# Single substitutions in a minibinder against a Roseburia YqaJ domain protein

The target is a YqaJ viral recombinase domain-containing protein from Roseburia, possibly represented here by a single domain.

Target sequence: MEFTEQEKKVLADKYETFKEEIELAMIQNCIVECELYSLLAEIIRGTKSGEKISLRDVSVRRKTKLSMWLHGAAGFPDFVVLEREKSRNARRYGCVEIKCPGKSNILRITKQVKGHIISYGRVIYTNGLQWKFYRVDKEPVKVIVLGRIDPDNQDSVIWEPVDNWYKLMSFLEDWNWKS

Starting binder, a helical protein of 68 residues: NREVRRIIRELFRAVREAYQALPPTRGSRRLRKAMAEVLLDASDSDDRDVVLEAKRRLRRLLAGYLRQ

Predicted starting complex, target first:
């Protein structure tokens, strides 16, 4: 979708806040996977596509008889994406897998992520700086990069232009979890 | 190799459909996990014979499940 200039202004302010939260977490030595969960879940839930689904944190879920249907080919993802049905039988639409940004600055596909693609289909795989969208197989349908860790200062990020943020937001707005 | 990638994509769709369509029983869970393992073992191959064998194995697993 295309954003108006007013919408871009609001989105640019949100991007500045997002960048600040990432940089604070890094320099305060708090950049662990669970620190990113709330930040990235808020981004996803705040879009039109995210408003239509139930995004549930299952990162510490144990396999039980009650949770077995949430358990995929590679176990539990960090978040499962469900239909907004008040039922134990809510349809499973996809998942989100979150990693901490690493020194390599490369978010590589793993056997775990391939297993999630197999069992959940639609997967958002991200470390906050790189966002990879899977729908069919191990080849992503979209990759958006917001930045990379500065190789000369591991507490700092070299951010891409705000246009990449607009691209991410536009793609998330139009992302179809259901089909 | 475009043909190999097309076959692999077909297999991802087939196993995903099993995860989405089958009820969460012990039997269907064992089938889905076995199918996923076959696909994961073949998913990085460029060899047409390897991926075609994976397809045959998936068909045999499903046929075995349906006979129960």
């Amino acid at each position: 979708m295309e954003f108006t200039e007013q919408e871009k202004k609001v989105l640019a302010d949100k991007y500045e806040t997002f960048k600040e939260e990432i940089e604070l977490a890094m320099i305060q030595n708090c950049i662990v996977e669970c620190e990113l969960y709330s930040l990235l879940a808020e981004i996803i839930r705040g879009t039109k596509s995210g408003e239509k689904i139930s995004l549930r944190d299952v990162s510490v879920r144990r396999k039980t008889k009650l949770s077995m249907w949430l358990h995929g080919a590679a176990g539990f993802p960090d978040f499962v994406v469900l239909e907004r049905e008040k039922s134990r039988n809510a349809r499973r639409y996809g998942c989100v897998e979150i990693k901490c940004p690493g020194k390599s600055n490369i978010l590589r596909i793993t056997k775990q992520v391939k297993g999630h693609i197999i069992s959940y289909g639609r997967v958002i795989y991200t470390n906050g700086l790189q966002w990879k969208f899977y729908r069919v197989d191990k080849e992503p349908v979209k990759v958006i990069v917001l930045g990379r860790i500065d190789p000369d200062n591991q507490d700092s990020v070299i951010w891409e232009p705000v246009d990449n943020w607009y691209k991410l937001m536009s793609f998330l707005e139009d992302w179809n979890w259901k089909s | 190799n475009r043909e190999v990638r097309r076959i692999i994509r077909e297999l991802f769709r087939a196993v995903r459909e099993a995860y989405q369509a089958l009820p969460p029983t012990r039997g269907s869970r064992r089938l889905r996990k076995a199918m996923a393992e076959v696909l994961l073992d073949a998913s990085d191959s460029d060899d047409r014979d390897v991926v075609l064998e994976a397809k045959r194995r998936l068909r045999r697993l499903l046929a075995g499940y349906l006979r129960q």

The site comprises target helical residues between K111 and Y120, loop residues near A73 and D137, and the helical M68. All structures and binding outcomes that follow are computed rather than measured.

## Y19M

When Y19M is introduced, the predicted complex is weaker, and the starting design is kept. In binder helix 1, Y19 rests against target A73, I118 and S119. The mutant cannot be placed reliably on the target, so its contacts are unknown, but a flexible methionine may substitute poorly for a broad, rigid ring.

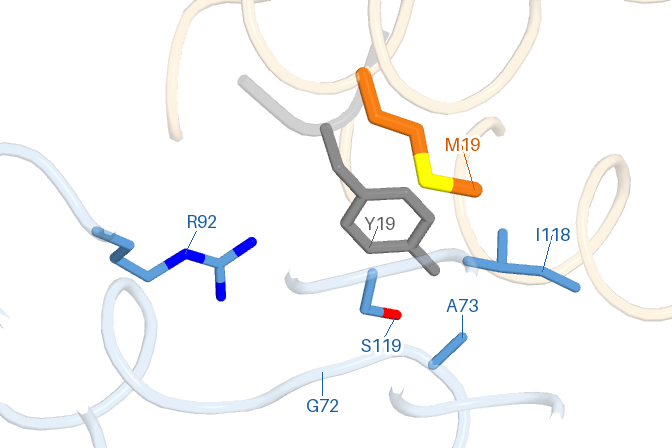
Y19M near target G72, A73, R92, I118 and S119, with the old side chain gray, the new one orange and target residues blue. In every panel, a dashed line is a polar contact in that particular model; the text goes by what most predictions agree on, which may be fewer bonds.

## F12N

F12N signals a large loss of predicted affinity and is discarded. Binder F12, in helix 1, lies against target I117, I118 and D137. No dependable pose emerges with asparagine, whose small polar amide is probably ill suited to covering the isoleucines.

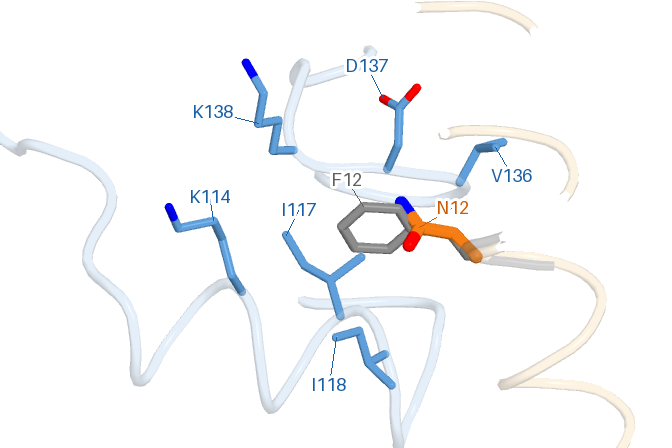
F12N, laid onto the earlier design's pose, near target K114, I117, I118 and V136 to K138.

## F12Y

The binder carrying F12Y roughly matches the starting design in predicted binding and is not adopted. Tyrosine retains the phenylalanine's contacts and adds target V136, while binder R9 settles against target D137. The ring appears to be what matters, with the hydroxyl merely tolerated.

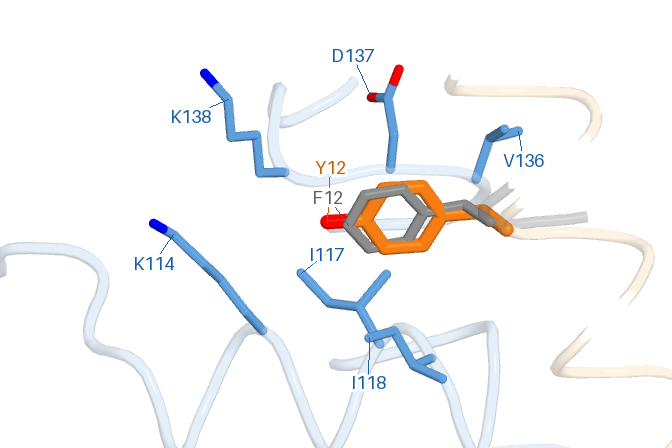
F12Y near target K114, I117, I118 and V136 to K138.

## L39M

With L39M, the modelled complex is much weaker, and the substitution is rejected. Binder L39 reaches from helix 2 to target I118, whereas the mutant has no trustworthy placement. The longer, unbranched methionine may be difficult to accommodate here.

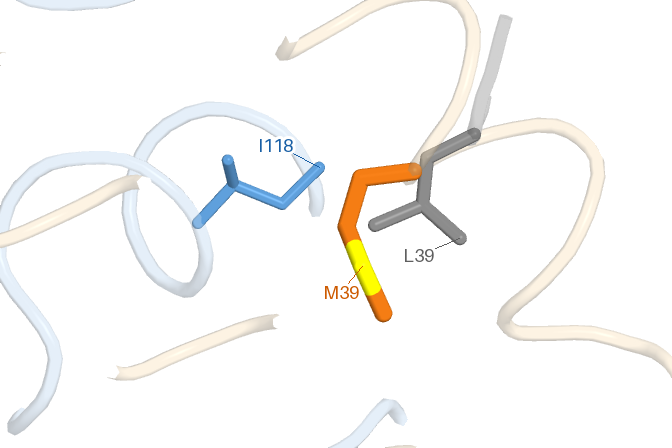
L39M beside target I118.

## R16Y

R16Y brings a large gain in predicted affinity and becomes the best design so far. In binder helix 1, R16 touches target G121 and hydrogen-bonds to the backbone of target R135 and V136. Tyrosine gives up those bonds and lies against target I118, Y120, G121 and V136. A rigid ring plausibly covers this surface better than a flexible, charged chain.

Neighboring contacts also shift. Binder F12 gains target V136 and K138, binder R9 moves its packing from target V136 to D137, and binder Y19 and L40 lose target I118.

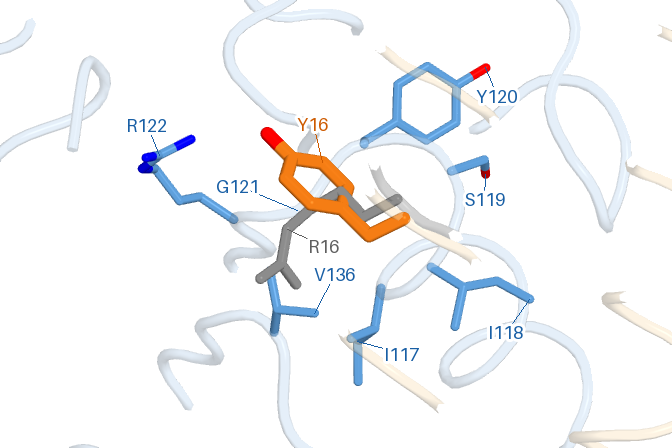
R16Y near target I117 to R122 and V136.

## L58I

The L58I mutant is predicted to bind about as well as the best design so far and is not retained. Neither side chain at this position in binder helix 3 makes lasting contact with the target. Binder L40 regains target I118 and binder D41 forms a salt bridge with target K111, without evident benefit.

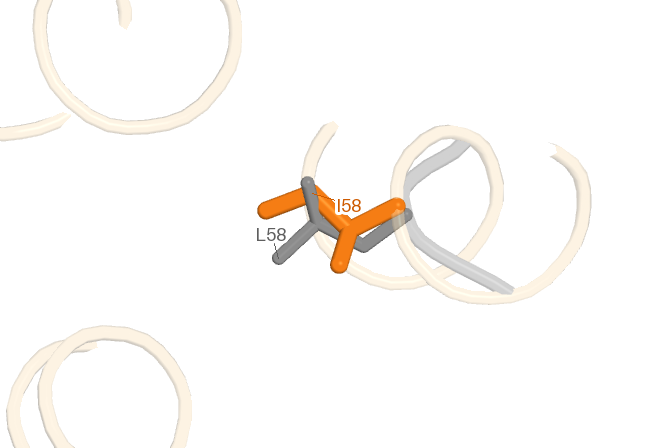
L58I, with no target residue close enough to be drawn.

## F12L

Introducing F12L makes the predicted complex much weaker, so phenylalanine stays. In the R16Y background, binder F12 spans target K114, I117, I118, V136, D137 and K138. Leucine reaches only I118 and D137, and a salt bridge gained between binder D41 and target K111 does not compensate. Taken with the asparagine and tyrosine mutants, this suggests that the position needs aromatic breadth as well as hydrophobicity.

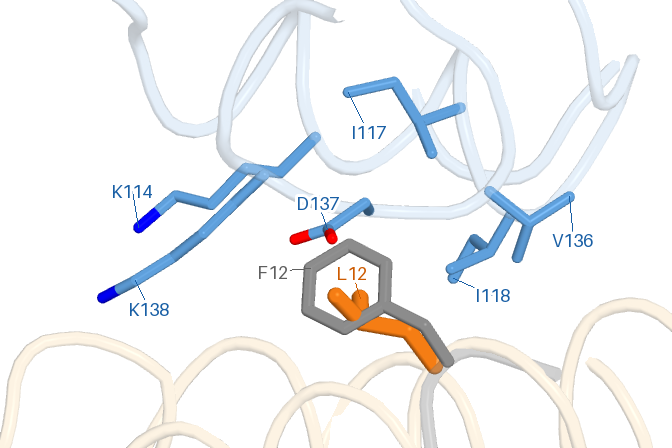
F12L near target K114, I117, I118 and V136 to K138.

## L39V

L39V yields a gain in predicted affinity and joins R16Y in the best design so far. The valine loses leucine's contact with target I118 and makes no persistent contact of its own. However, binder Y16 gains a backbone-to-backbone hydrogen bond with target I118, binder Y19 meets target G72, and binder L40 meets target G115. A shorter side chain may let its neighbors seat more closely, which would also account for the poor result with methionine.

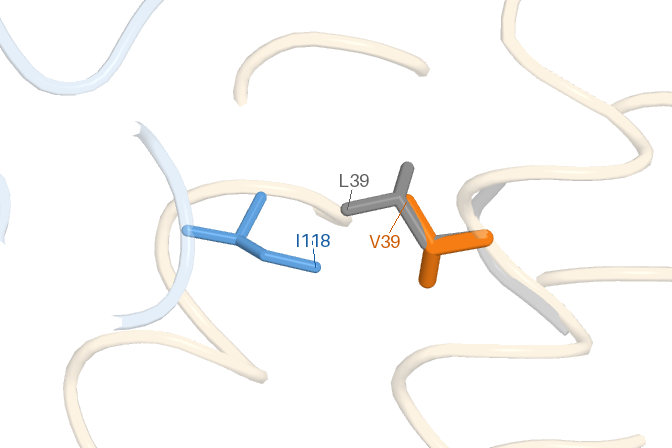
L39V beside target I118.

## V15F

The binder carrying V15F falls far below the best design so far in predicted binding and is dropped. Both side chains touch target I118 from binder helix 1, but with phenylalanine, binder Y16 loses its backbone bond to I118 and gains contact with target S119. Binder Y19 leaves target G72 and A73, hydrogen-bonding instead to target R92 and the backbone of H71. The added bulk seems to displace both tyrosines from a more favorable arrangement.

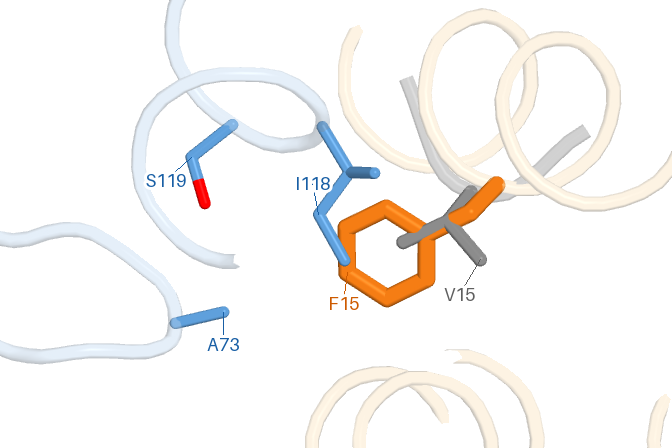
V15F near target A73, I118 and S119.

## D44F

When D44F is introduced, the computed complex is weaker, and aspartate is kept. Binder D44, in the loop after helix 2, forms a salt bridge with target K114. Phenylalanine instead leans on target K111 and K114, while binder I8 gains target K138 and binder S43 gains a backbone hydrogen bond to K114. Charge pairing apparently serves this lysine-rich edge better than extra packing.

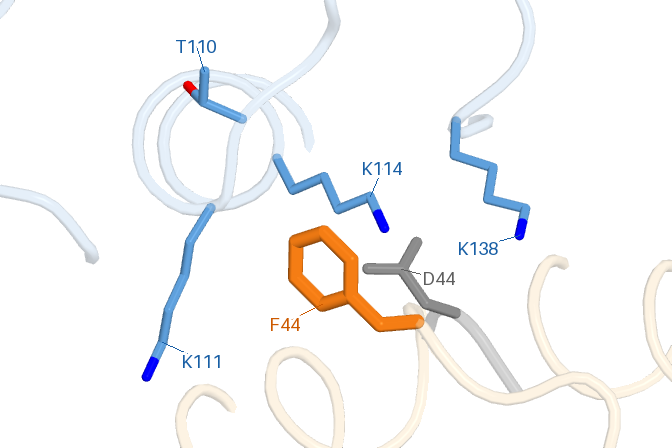
D44F near target T110, K111, K114 and K138.

## R26E

R26E leaves predicted affinity essentially unchanged and is not carried forward. Neither arginine nor glutamate at this position in binder helix 2 engages the target consistently, which may explain why charge reversal is tolerated. A new salt bridge between binder E37 and target K111 brings no clear advantage.

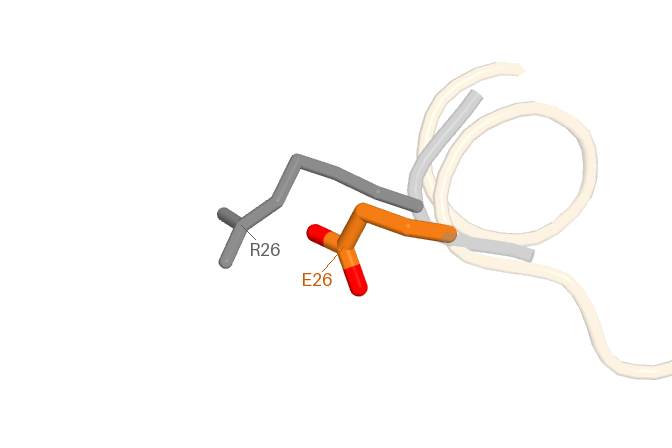
R26E, with no target residue close enough to be drawn.

## R5K

The R5K mutant is level with the best design so far in predicted binding and is set aside. The substitution preserves the positive charge early in binder helix 1, where neither side chain has a stable partner on the target.

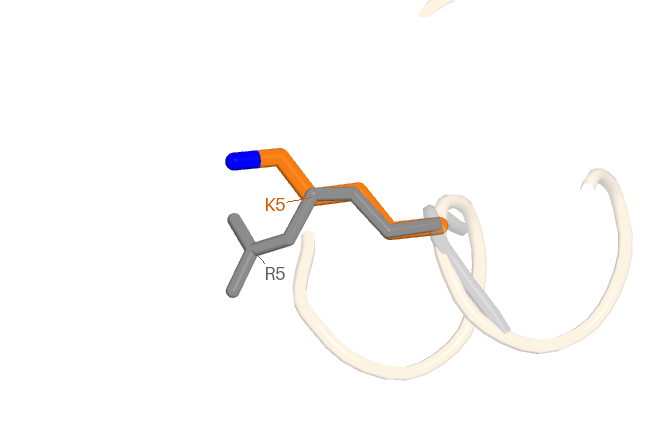
R5K, with no target residue close enough to be drawn.

## A36L

With A36L, the predicted complex is weaker, so alanine remains. From binder helix 2, A36 only grazes target A73 and I118. Leucine packs against both, and binder Y19 regains I118. Yet Y19 loses target G72, binder Y16 loses its backbone bond to target I118, and binder L40 loses target K111. The larger residue may act as a wedge, improving its own contacts at its neighbors' expense.

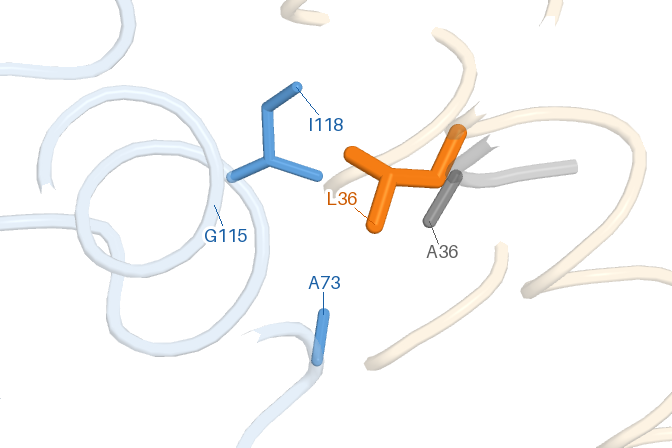
A36L near target A73, G115 and I118.

## E17D

E17D has no appreciable effect on predicted affinity and is not kept. Although adjacent to Y16 in binder helix 1, neither acidic residue maintains contact with the target, so shortening the side chain probably matters little.

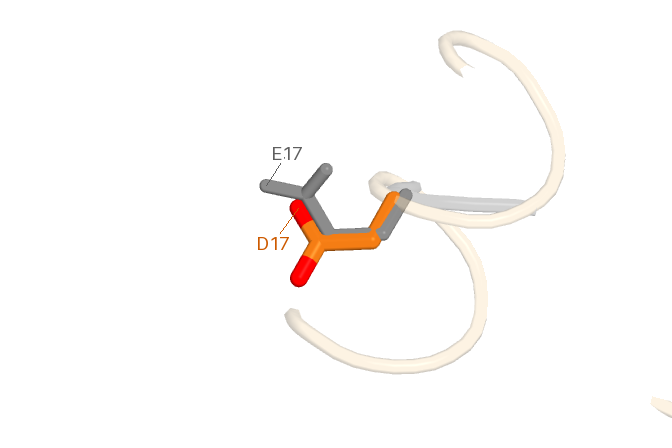
E17D, with no target residue close enough to be drawn.

## S43L

The binder carrying S43L is predicted to bind far less well than the best design so far and is discarded. At the end of binder helix 2, S43 touches and hydrogen-bonds to target K114, with a further backbone hydrogen bond to target K138. Leucine keeps the backbone bond and packs against both lysines, but forfeits the bond to K114. Binder F12 also loses K114, although binder V39 gains target I118. Both the missing hydroxyl and the added bulk may contribute.

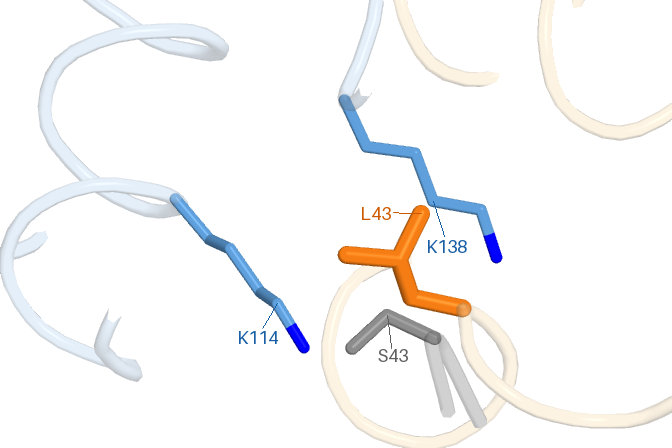
S43L near target K114 and K138.

## R29K

When R29K is introduced, predicted binding is about the same, and arginine is retained. Both side chains lie against target M68 from binder helix 2, suggesting that either long, basic residue can supply this peripheral contact.

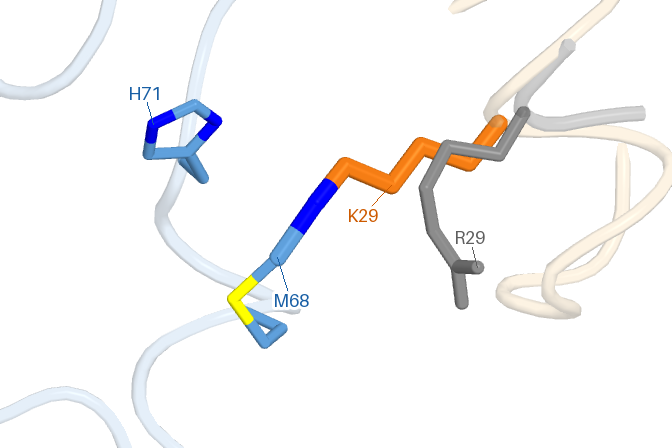
R29K near target M68 and H71.

## The final design and its interface

The best design overall is R16Y+L39V. It has a confidently modelled interface and is predicted to bind far better than the starting design.

Final sequence: NREVRRIIRELFRAVYEAYQALPPTRGSRRLRKAMAEVVLDASDSDDRDVVLEAKRRLRRLLAGYLRQ

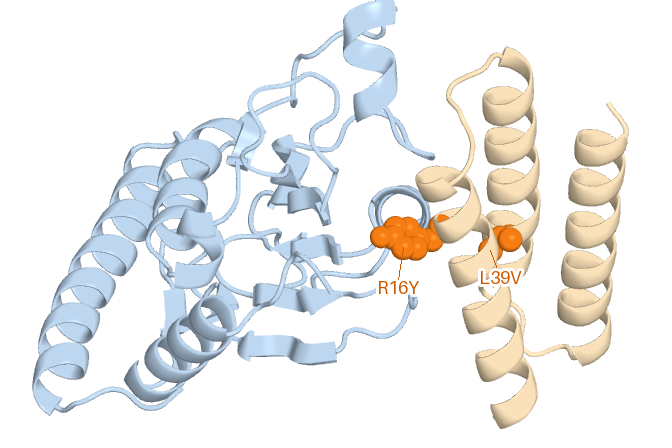
The whole final complex, with the target pale blue, the binder pale orange and side chains that differ from the start as orange spheres.

The predictions favor aromatic residues along binder helix 1, arranged around target I118. Position 12 suits phenylalanine, or tyrosine where tested, across target I117, I118 and D137. Position 16 prefers tyrosine to arginine against target I118, Y120, G121 and V136. Position 19 prefers tyrosine to methionine beside target G72, A73 and S119. Binder L40 adds nonpolar packing along the target helix, though it was never varied.

Near target I118, the models favor small side chains: valine at binder positions 15 and 39 and alanine at 36. At the charged rim they favor binder S43 and D44 facing target K114, accompanied by untested salt bridges from binder R9 to target D137 and from binder D41 to target K111. The substitutions tried at binder positions 5, 17, 26, 29 and 58 make little predicted difference. The changes to avoid, on these predictions, are removing the aromatic rings, crowding target I118, and replacing the polar partners of target K114 with bulky hydrophobic residues.